The target is an Asp23/Gls24 family envelope stress response protein from Streptomyces.

Target sequence: MSQYAVLSEDLAAAVRDVPGVAFLTPGITRRLRSALTGSESASPAGLRVSRPAEPGALWRIEVRIVISAEARAVDVARAASAAVTARLTRTHPADTARVTVTVTGIV

Starting binder sequence: SNYERELNKAIQKEILEKLKIQKKTLKKLAKKAKDPTKINKVIKLVEELIDYLEMMSEQGYYSEEGFDDEFEFLKIVNMFIASQ

The predicted pose of the binder on its target:
Amino acid sequence: MSQYAVLSEDLAAAVRDVPGVAFLTPGITRRLRSALTGSESASPAGLRVSRPAEPGALWRIEVRIVISAEARAVDVARAASAAVTARLTRTHPADTARVTVTVTGIV
Amino acid sequence: SNYERELNKAIQKEILEKLKIQKKTLKKLAKKAKDPTKINKVIKLVEELIDYLEMMSEQGYYSEEGFDDEFEFLKIVNMFIASQ
Repeated sequence: MSQYAVLSEDLAAAVRDVPGVAFLTPGITRRLRSALTGSESASPAGLRVSRPAEPGALWRIEVRIVISAEARAVDVARAASAAVTARLTRTHPADTARVTVTVTGIV
Repeated sequence: SNYERELNKAIQKEILEKLKIQKKTLKKLAKKAKDPTKINKVIKLVEELIDYLEMMSEQGYYSEEGFDDEFEFLKIVNMFIASQ
């Protein structure tokens, strides 16, 4: 598993641990295209990570989640963004992140 | 709006029915294939989407963002089936 795949899994785990997150929304069509082309790399459900080419540049991280009915969407989204940023800062402290959280459903 | 939720429920049910038909077709193809590896990977993804949609339906919640991704999924799987 590449270092990119390991980071993506770690970020996904961090989002899953946020109170109020029920699960990450499946990235199912991207995974289907990957399976048909023979690629072994697969992004975790609900996470898209765009790594900058140069140090100190901006990471773009898209997070798509389903939250519990008892949770407030704004609070969960902010916590998910904070969790992703904190984890990225630990592994890439010279870099910055633009994290976009979309709540796609409530269960 | 309540109208939009009811429309989304109907569309989601239609997608789910189509996925179940695709799964059945893929399983038949896998039995006939000399190397079903890729077909089995596609079956797993179809099953995963079915499970997701059924879980949402069972909890009474339906997608708020629309179904473009699911329709694209159905199209790609149909093209894959046709190529077998």

All structures and binding effects described here are computed predictions, not laboratory measurements.

## Variant 1

Four binder mutations come together: L to W at position 49, M to L at 56, S to Q at 63 and F to W at 73. L49 and F73 rest against target I28, and F73 also against L32; M56 grazes target F23, V66 and V107, and S63 grazes T104. Grafting these onto the starting design greatly loosens its predicted grip. No reliable pose emerges, possibly because two tryptophans crowd I28, though no mutation is isolated. The starting design remains the reference, the best so far and the base for the next variant.

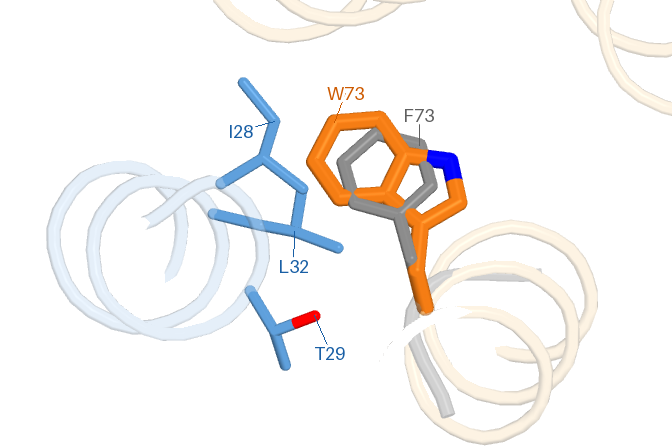
F to W at position 73, overlaid on the earlier pose, with the old side chain gray, the new orange, and target I28, T29 and L32 blue. Here and below, any dashes link polar atoms that lie close in one sampled model; some don't hold up in repeat predictions, and the text doesn't count them.

## Variant 2

The mutation is Y to L at position 62, a loop site without lasting target contact. Predicted binding improves, making this the reference. L62 forms a backbone hydrogen bond with target I106, and binder Q59 meets target V107, although E72 loses its packing against target T29. The smaller side chain may let the loop settle along the target's C-terminal tail.

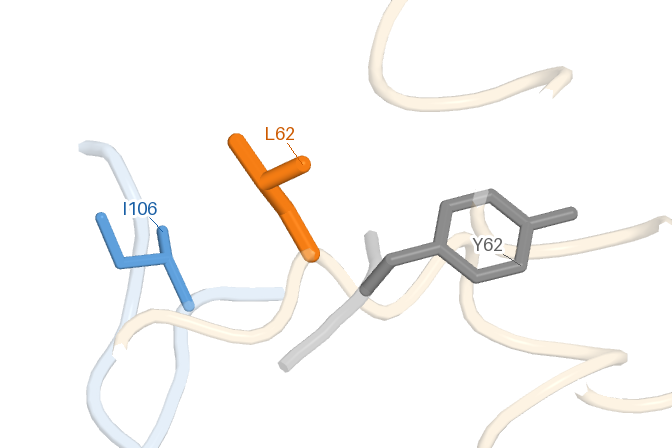
Y to L at position 62, with target I106.

## Variant 3

For K to E at position 34, in a loop that makes no stable contact through this residue, predicted affinity is about level. The glutamate is equally unengaged, which probably explains why reversing the charge matters little. The reference keeps K34.

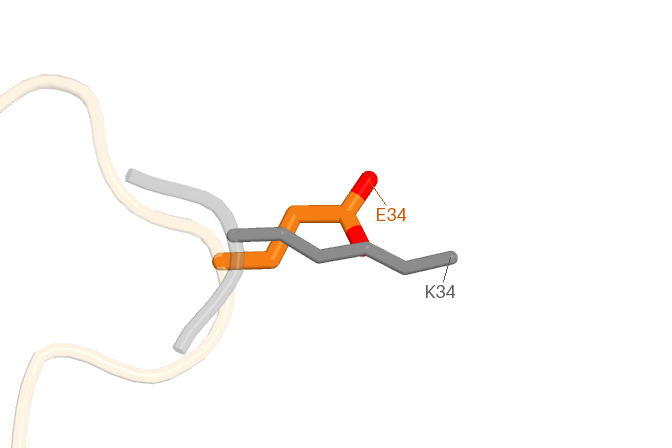
K to E at position 34, with no target residue nearby.

## Variant 4

Y to I at position 52 replaces a helix 2 residue lying against target P26. The modelled grip tightens, and the mutation is carried forward. I52 still meets P26, while binder E72 regains target T29. A compact, branched side chain may fit beside the proline better than an aromatic ring.

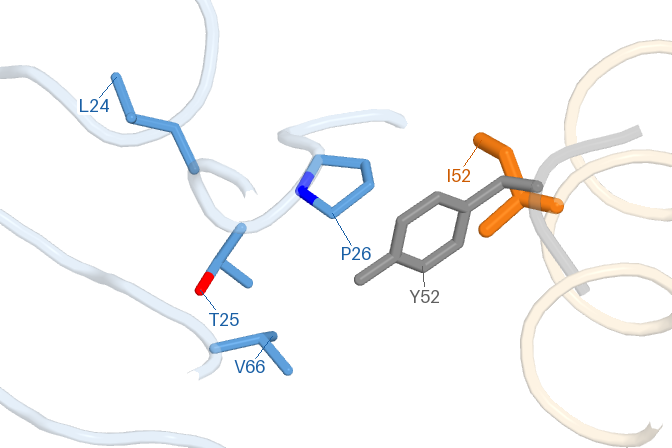
Y to I at position 52, with target L24, T25, P26 and V66.

## Variant 5

This variant combines E to K at position 48, E to N at 65, D to Q at 69 and F to Q at 73. E48 and E65 form salt bridges with target R31 and R64 and touch I28 and T104, respectively; D69 hydrogen-bonds to target T29, and F73 covers I28 and L32. Predicted binding worsens sharply, with no dependable pose. Removing acidic partners and a hydrophobic anchor together plausibly dismantles the interface, but their separate costs are unknown.

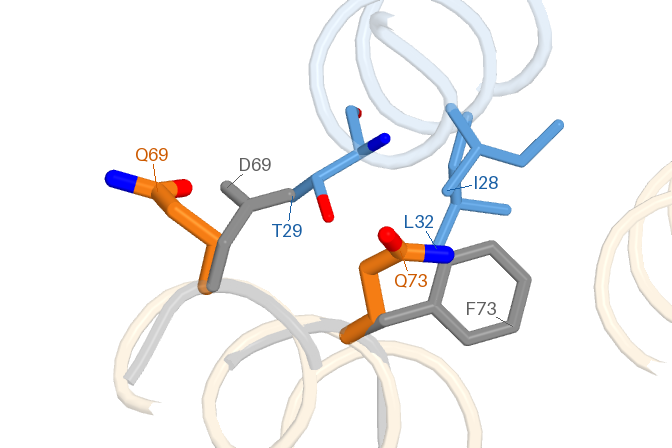
F to Q at position 73 and D to Q at 69, overlaid on the earlier pose, with target I28, T29 and L32.

## Variant 6

E to N at position 64 alters a helix 3 residue that shares a backbone hydrogen bond with target T104 and lies along T104, G105 and I106. The result is near parity in predicted affinity. N64 keeps that bond and adds one to the backbone of target V103, while binder L62 takes over the packing against I106. These exchanges may cancel, and E64 stays.

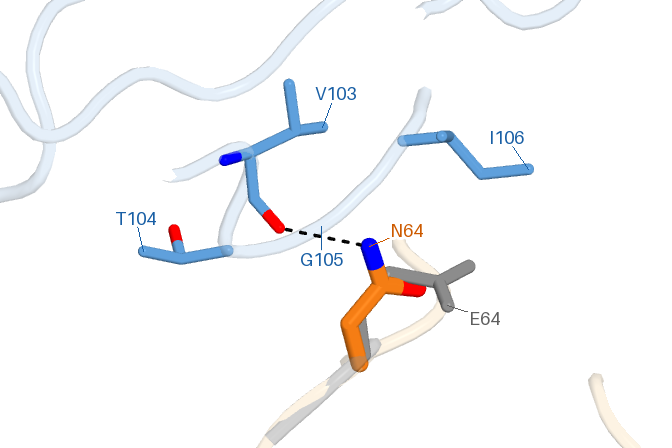
E to N at position 64, with target V103 through I106.

## Variant 7

K to E at position 34 accompanies M to K at 55 and G to A at 66. Of the original residues, only M55 in helix 2 steadily touches the target, at F23. Grafting the set onto the reference markedly weakens its computed grip. None of the new residues holds a contact, the pose shifts, and binder I52, Q59 and Y61 leave target P26, V107 and V66, respectively. Since E34 alone is about neutral, a charge replacing the hydrophobic M55 is a likely cause, although A66 may contribute.

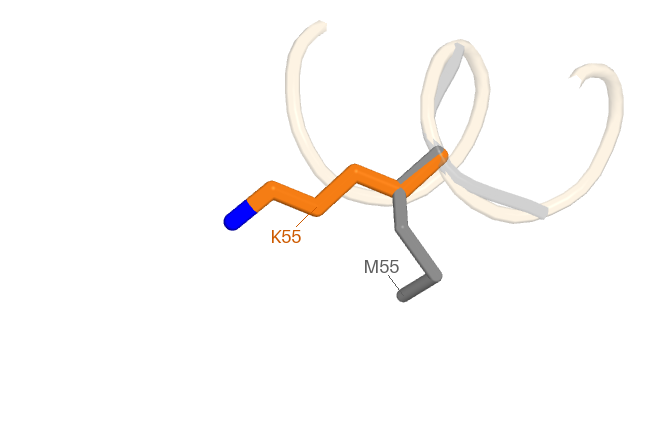
M to K at position 55, with the old binder overlaid on the new pose and no target residue nearby.

## Variant 8

The mutations are R to K at position 5, G to V at 66 and I to T at 76. R5 and G66 lack stable contacts, whereas I76 in helix 3 meets target L32 and R33. Binding is predicted to improve, and all three enter the reference. K5 stays unengaged, V66 brushes target T25 and T104, and T76 retains only L32. Binder I52 gains target F23, and M56 and S57 engage V107, while L49, Q59 and Y61 lose packing. The gain may reflect this resettling, which cannot be assigned to one mutation.

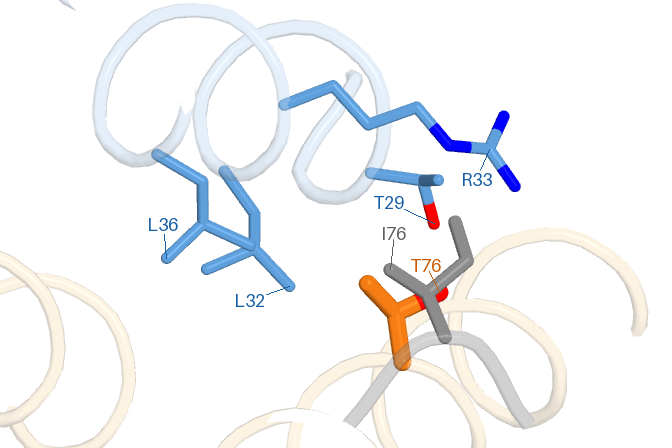
I to T at position 76, with target T29, L32, R33 and L36.

## Variant 9

Y to E at position 3, Q to R at 12 and T to I at 25, all in helix 1, join L to Q at 74 in helix 3. None of these sites has a steady target contact. The variant yields a gain in predicted affinity and becomes the reference. The new residues also stay off the target, yet binder L49 now meets target P26 and I28, E65 reaches T104, and V77 leaves L32. The effect is presumably indirect; contacts at the mutated sites do not explain it.

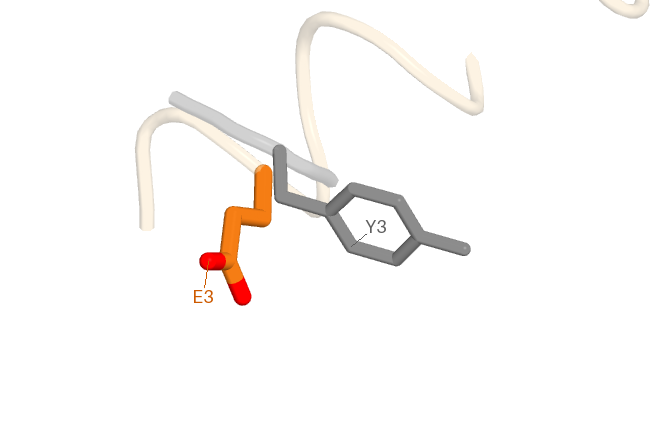
Y to E at position 3, with no target residue nearby.

## Variant 10

M to F at position 55 replaces a side chain that now touches both target F23 and V107. The predicted grip loosens greatly. F55 keeps only F23, and despite new packing elsewhere, binder Y61 loses a backbone hydrogen bond to target I106 and L49 leaves P26. A rigid ring may be unable to reach both partners as flexible methionine does.

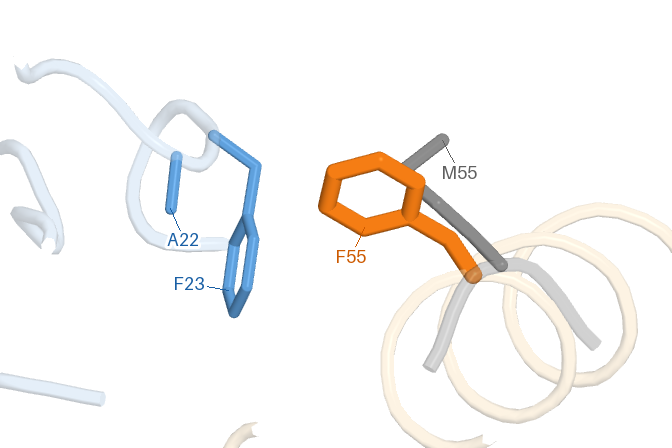
M to F at position 55, with target A22 and F23, the old binder overlaid on the new pose.

## Variant 11

S to H at position 63 changes a loop residue that nestles against target T104, hydrogen-bonding to its backbone through both main chain and side chain. Modelled binding becomes much worse. H63 lies against target G105 and V107 instead, without those bonds. Serine's short hydroxyl side chain probably permits a close approach that the bulkier histidine prevents.

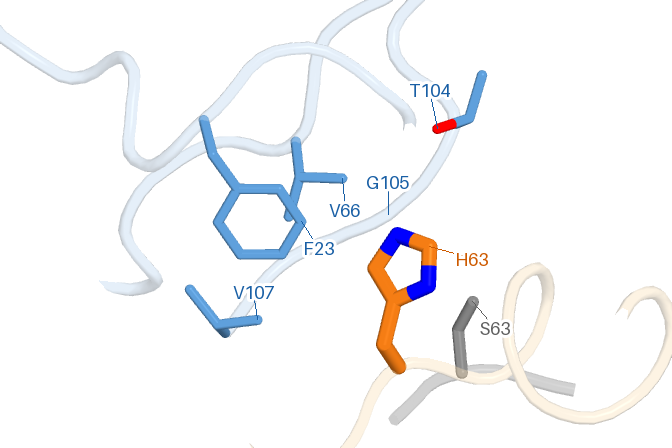
S to H at position 63, with target T104, G105 and V107, the old binder overlaid on the new pose.

## Variant 12

G to V at position 60 adds a side chain where the loop only skims target I106 and V107. A large loss of predicted affinity follows. V60 gains packing and a backbone hydrogen bond with I106, but binder L49 and E65 lose their packing against target P26 and T104. Glycine may allow a loop shape that valine disfavors, so that a local gain costs contacts elsewhere.

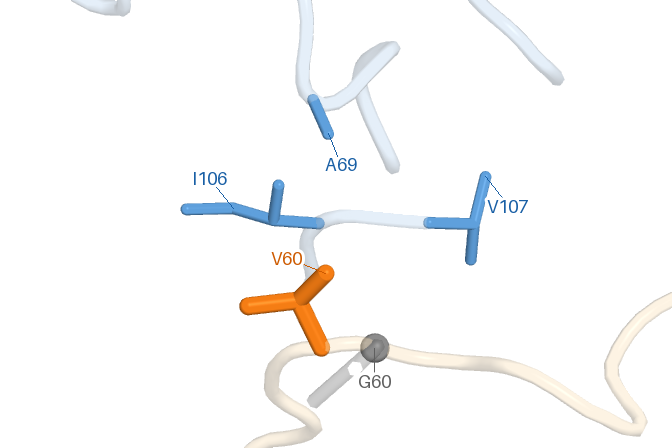
G to V at position 60, with target A69, I106 and V107.

## Variant 13

E to Y at position 65 replaces the helix 3 glutamate that pairs with target R64 and touches T104. Grafting it onto the reference substantially slackens the expected grip. Y65 merely grazes target T104 and G105, and binder Y61 loses its bond to I106. A neutral ring cannot form the salt bridge, which probably helps position the neighboring loop.

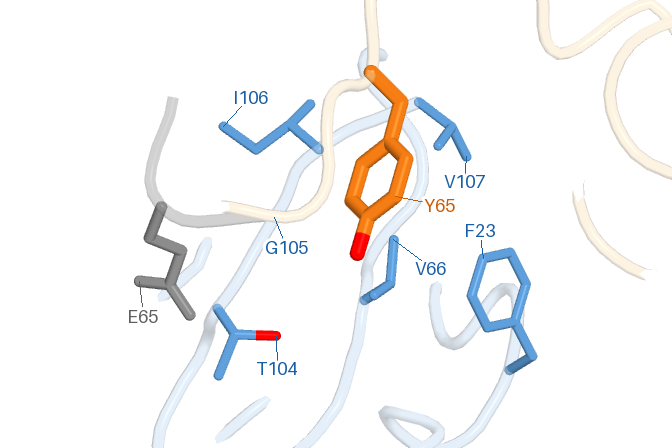
E to Y at position 65, with target T104 through V107, the old binder overlaid on the new pose.

## Variant 14

Here E to D at position 48 joins L to S at 62 and E to R at 65. The glutamates pair with target R31 and R64, respectively, while L62 by now only brushes V66, T104 and G105. Predicted binding deteriorates severely. D48 preserves its salt bridge, but R65 does not, and both R65 and S62 make only glancing contact with the tail. Placing a positive charge near target R64 is a plausible cause, consistent with variant 13, though not isolated.

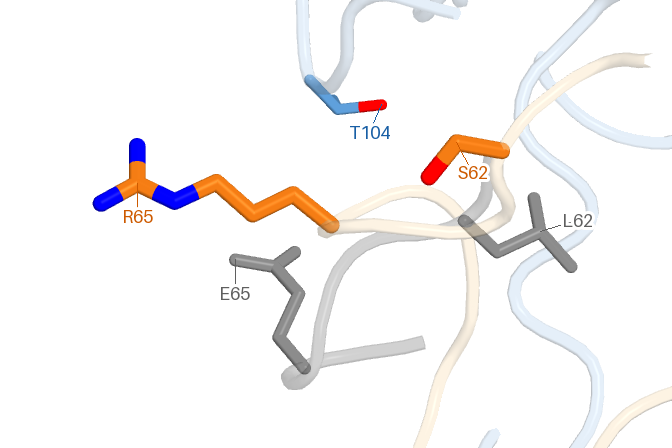
E to R at position 65 and L to S at 62, with target T104, the old binder overlaid on the new pose.

## Variant 15

Y to R at position 61 alters the loop residue whose backbone bonds to target I106. The outcome is a steep fall in computed affinity. That bond survives, and binder E65 loses its packing against target T104, a change too small to explain the result readily.

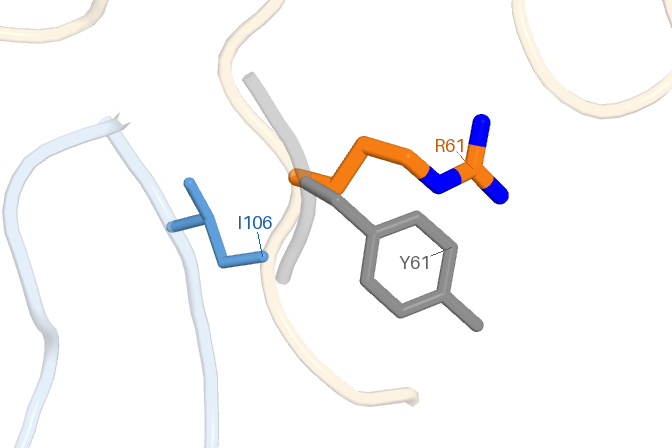
Y to R at position 61, with target I106.

## Variant 16

L to M at position 49 exchanges a helix 2 residue seated against target P26 and I28. The modelled grip becomes far looser. M49 holds only I28, and binder K41, I52 and M56 lose target A35, F23 and V107, respectively, although M56 gains F23. Leucine's branched shape seems to matter beyond hydrophobicity alone.

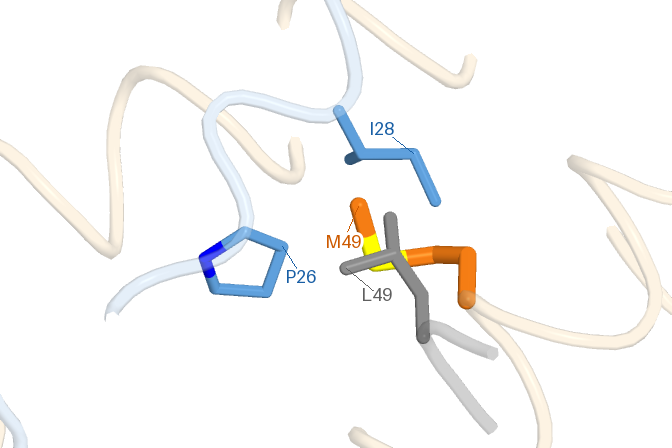
L to M at position 49, with target P26 and I28.

## Variant 17

M to W at position 55 changes the methionine spanning target F23 and V107. Binding is predicted to worsen greatly. W55 touches only F23, while binder K41, L49 and I52 each lose packing, despite gains at E48 and Y61. As with phenylalanine, an aromatic ring appears to unsettle helix 2.

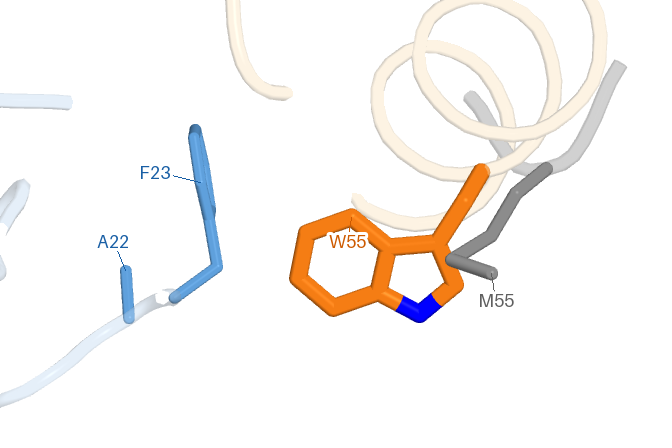
M to W at position 55, with target A22 and F23, the old binder overlaid on the new pose.

## The resulting design

The best design is variant 9, which also carries the mutations of variants 2, 4 and 8 and is predicted to bind far better than the start, with a confidently modelled interface.

Final binder sequence: SNEEKELNKAIRKEILEKLKIQKKILKKLAKKAKDPTKINKVIKLVEELIDILEMMSEQGYLSEEVFDDEFEFQKTVNMFIASQ

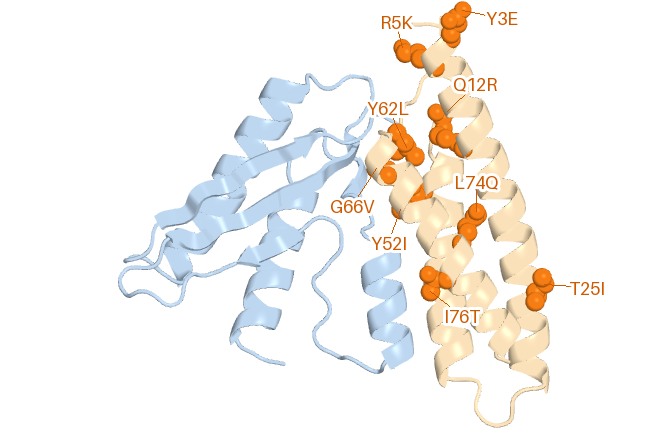
The final complex, with the target pale blue, the binder pale orange and side chains differing from the start as orange spheres.

The predictions favor a hydrophobic face, made of binder V42, L45, L49, F73 and F80, over target I28, L32 and L36, with threonine tolerated at 76. Toward target P26, F23 and V107, they prefer nonpolar, nonaromatic side chains of particular shapes: leucine at 49, isoleucine at 52 and methionine at 55. Acidic residues border this face, with binder E48, E65 and E72 pairing with target R31, R64 and R33, and D69 hydrogen-bonding to T29; of these, only E65 is tested alone.

Along the target's tail, the predictions favor a binder loop with glycine at 60, tyrosine at 61, leucine at 62 and serine at 63, in which Y61 and S63 bond to the backbone of target I106 and T104. They disfavor aromatic rings at 55, methionine at 49, added bulk at 60 or 63, arginine at 61 and loss of the negative charge at 65.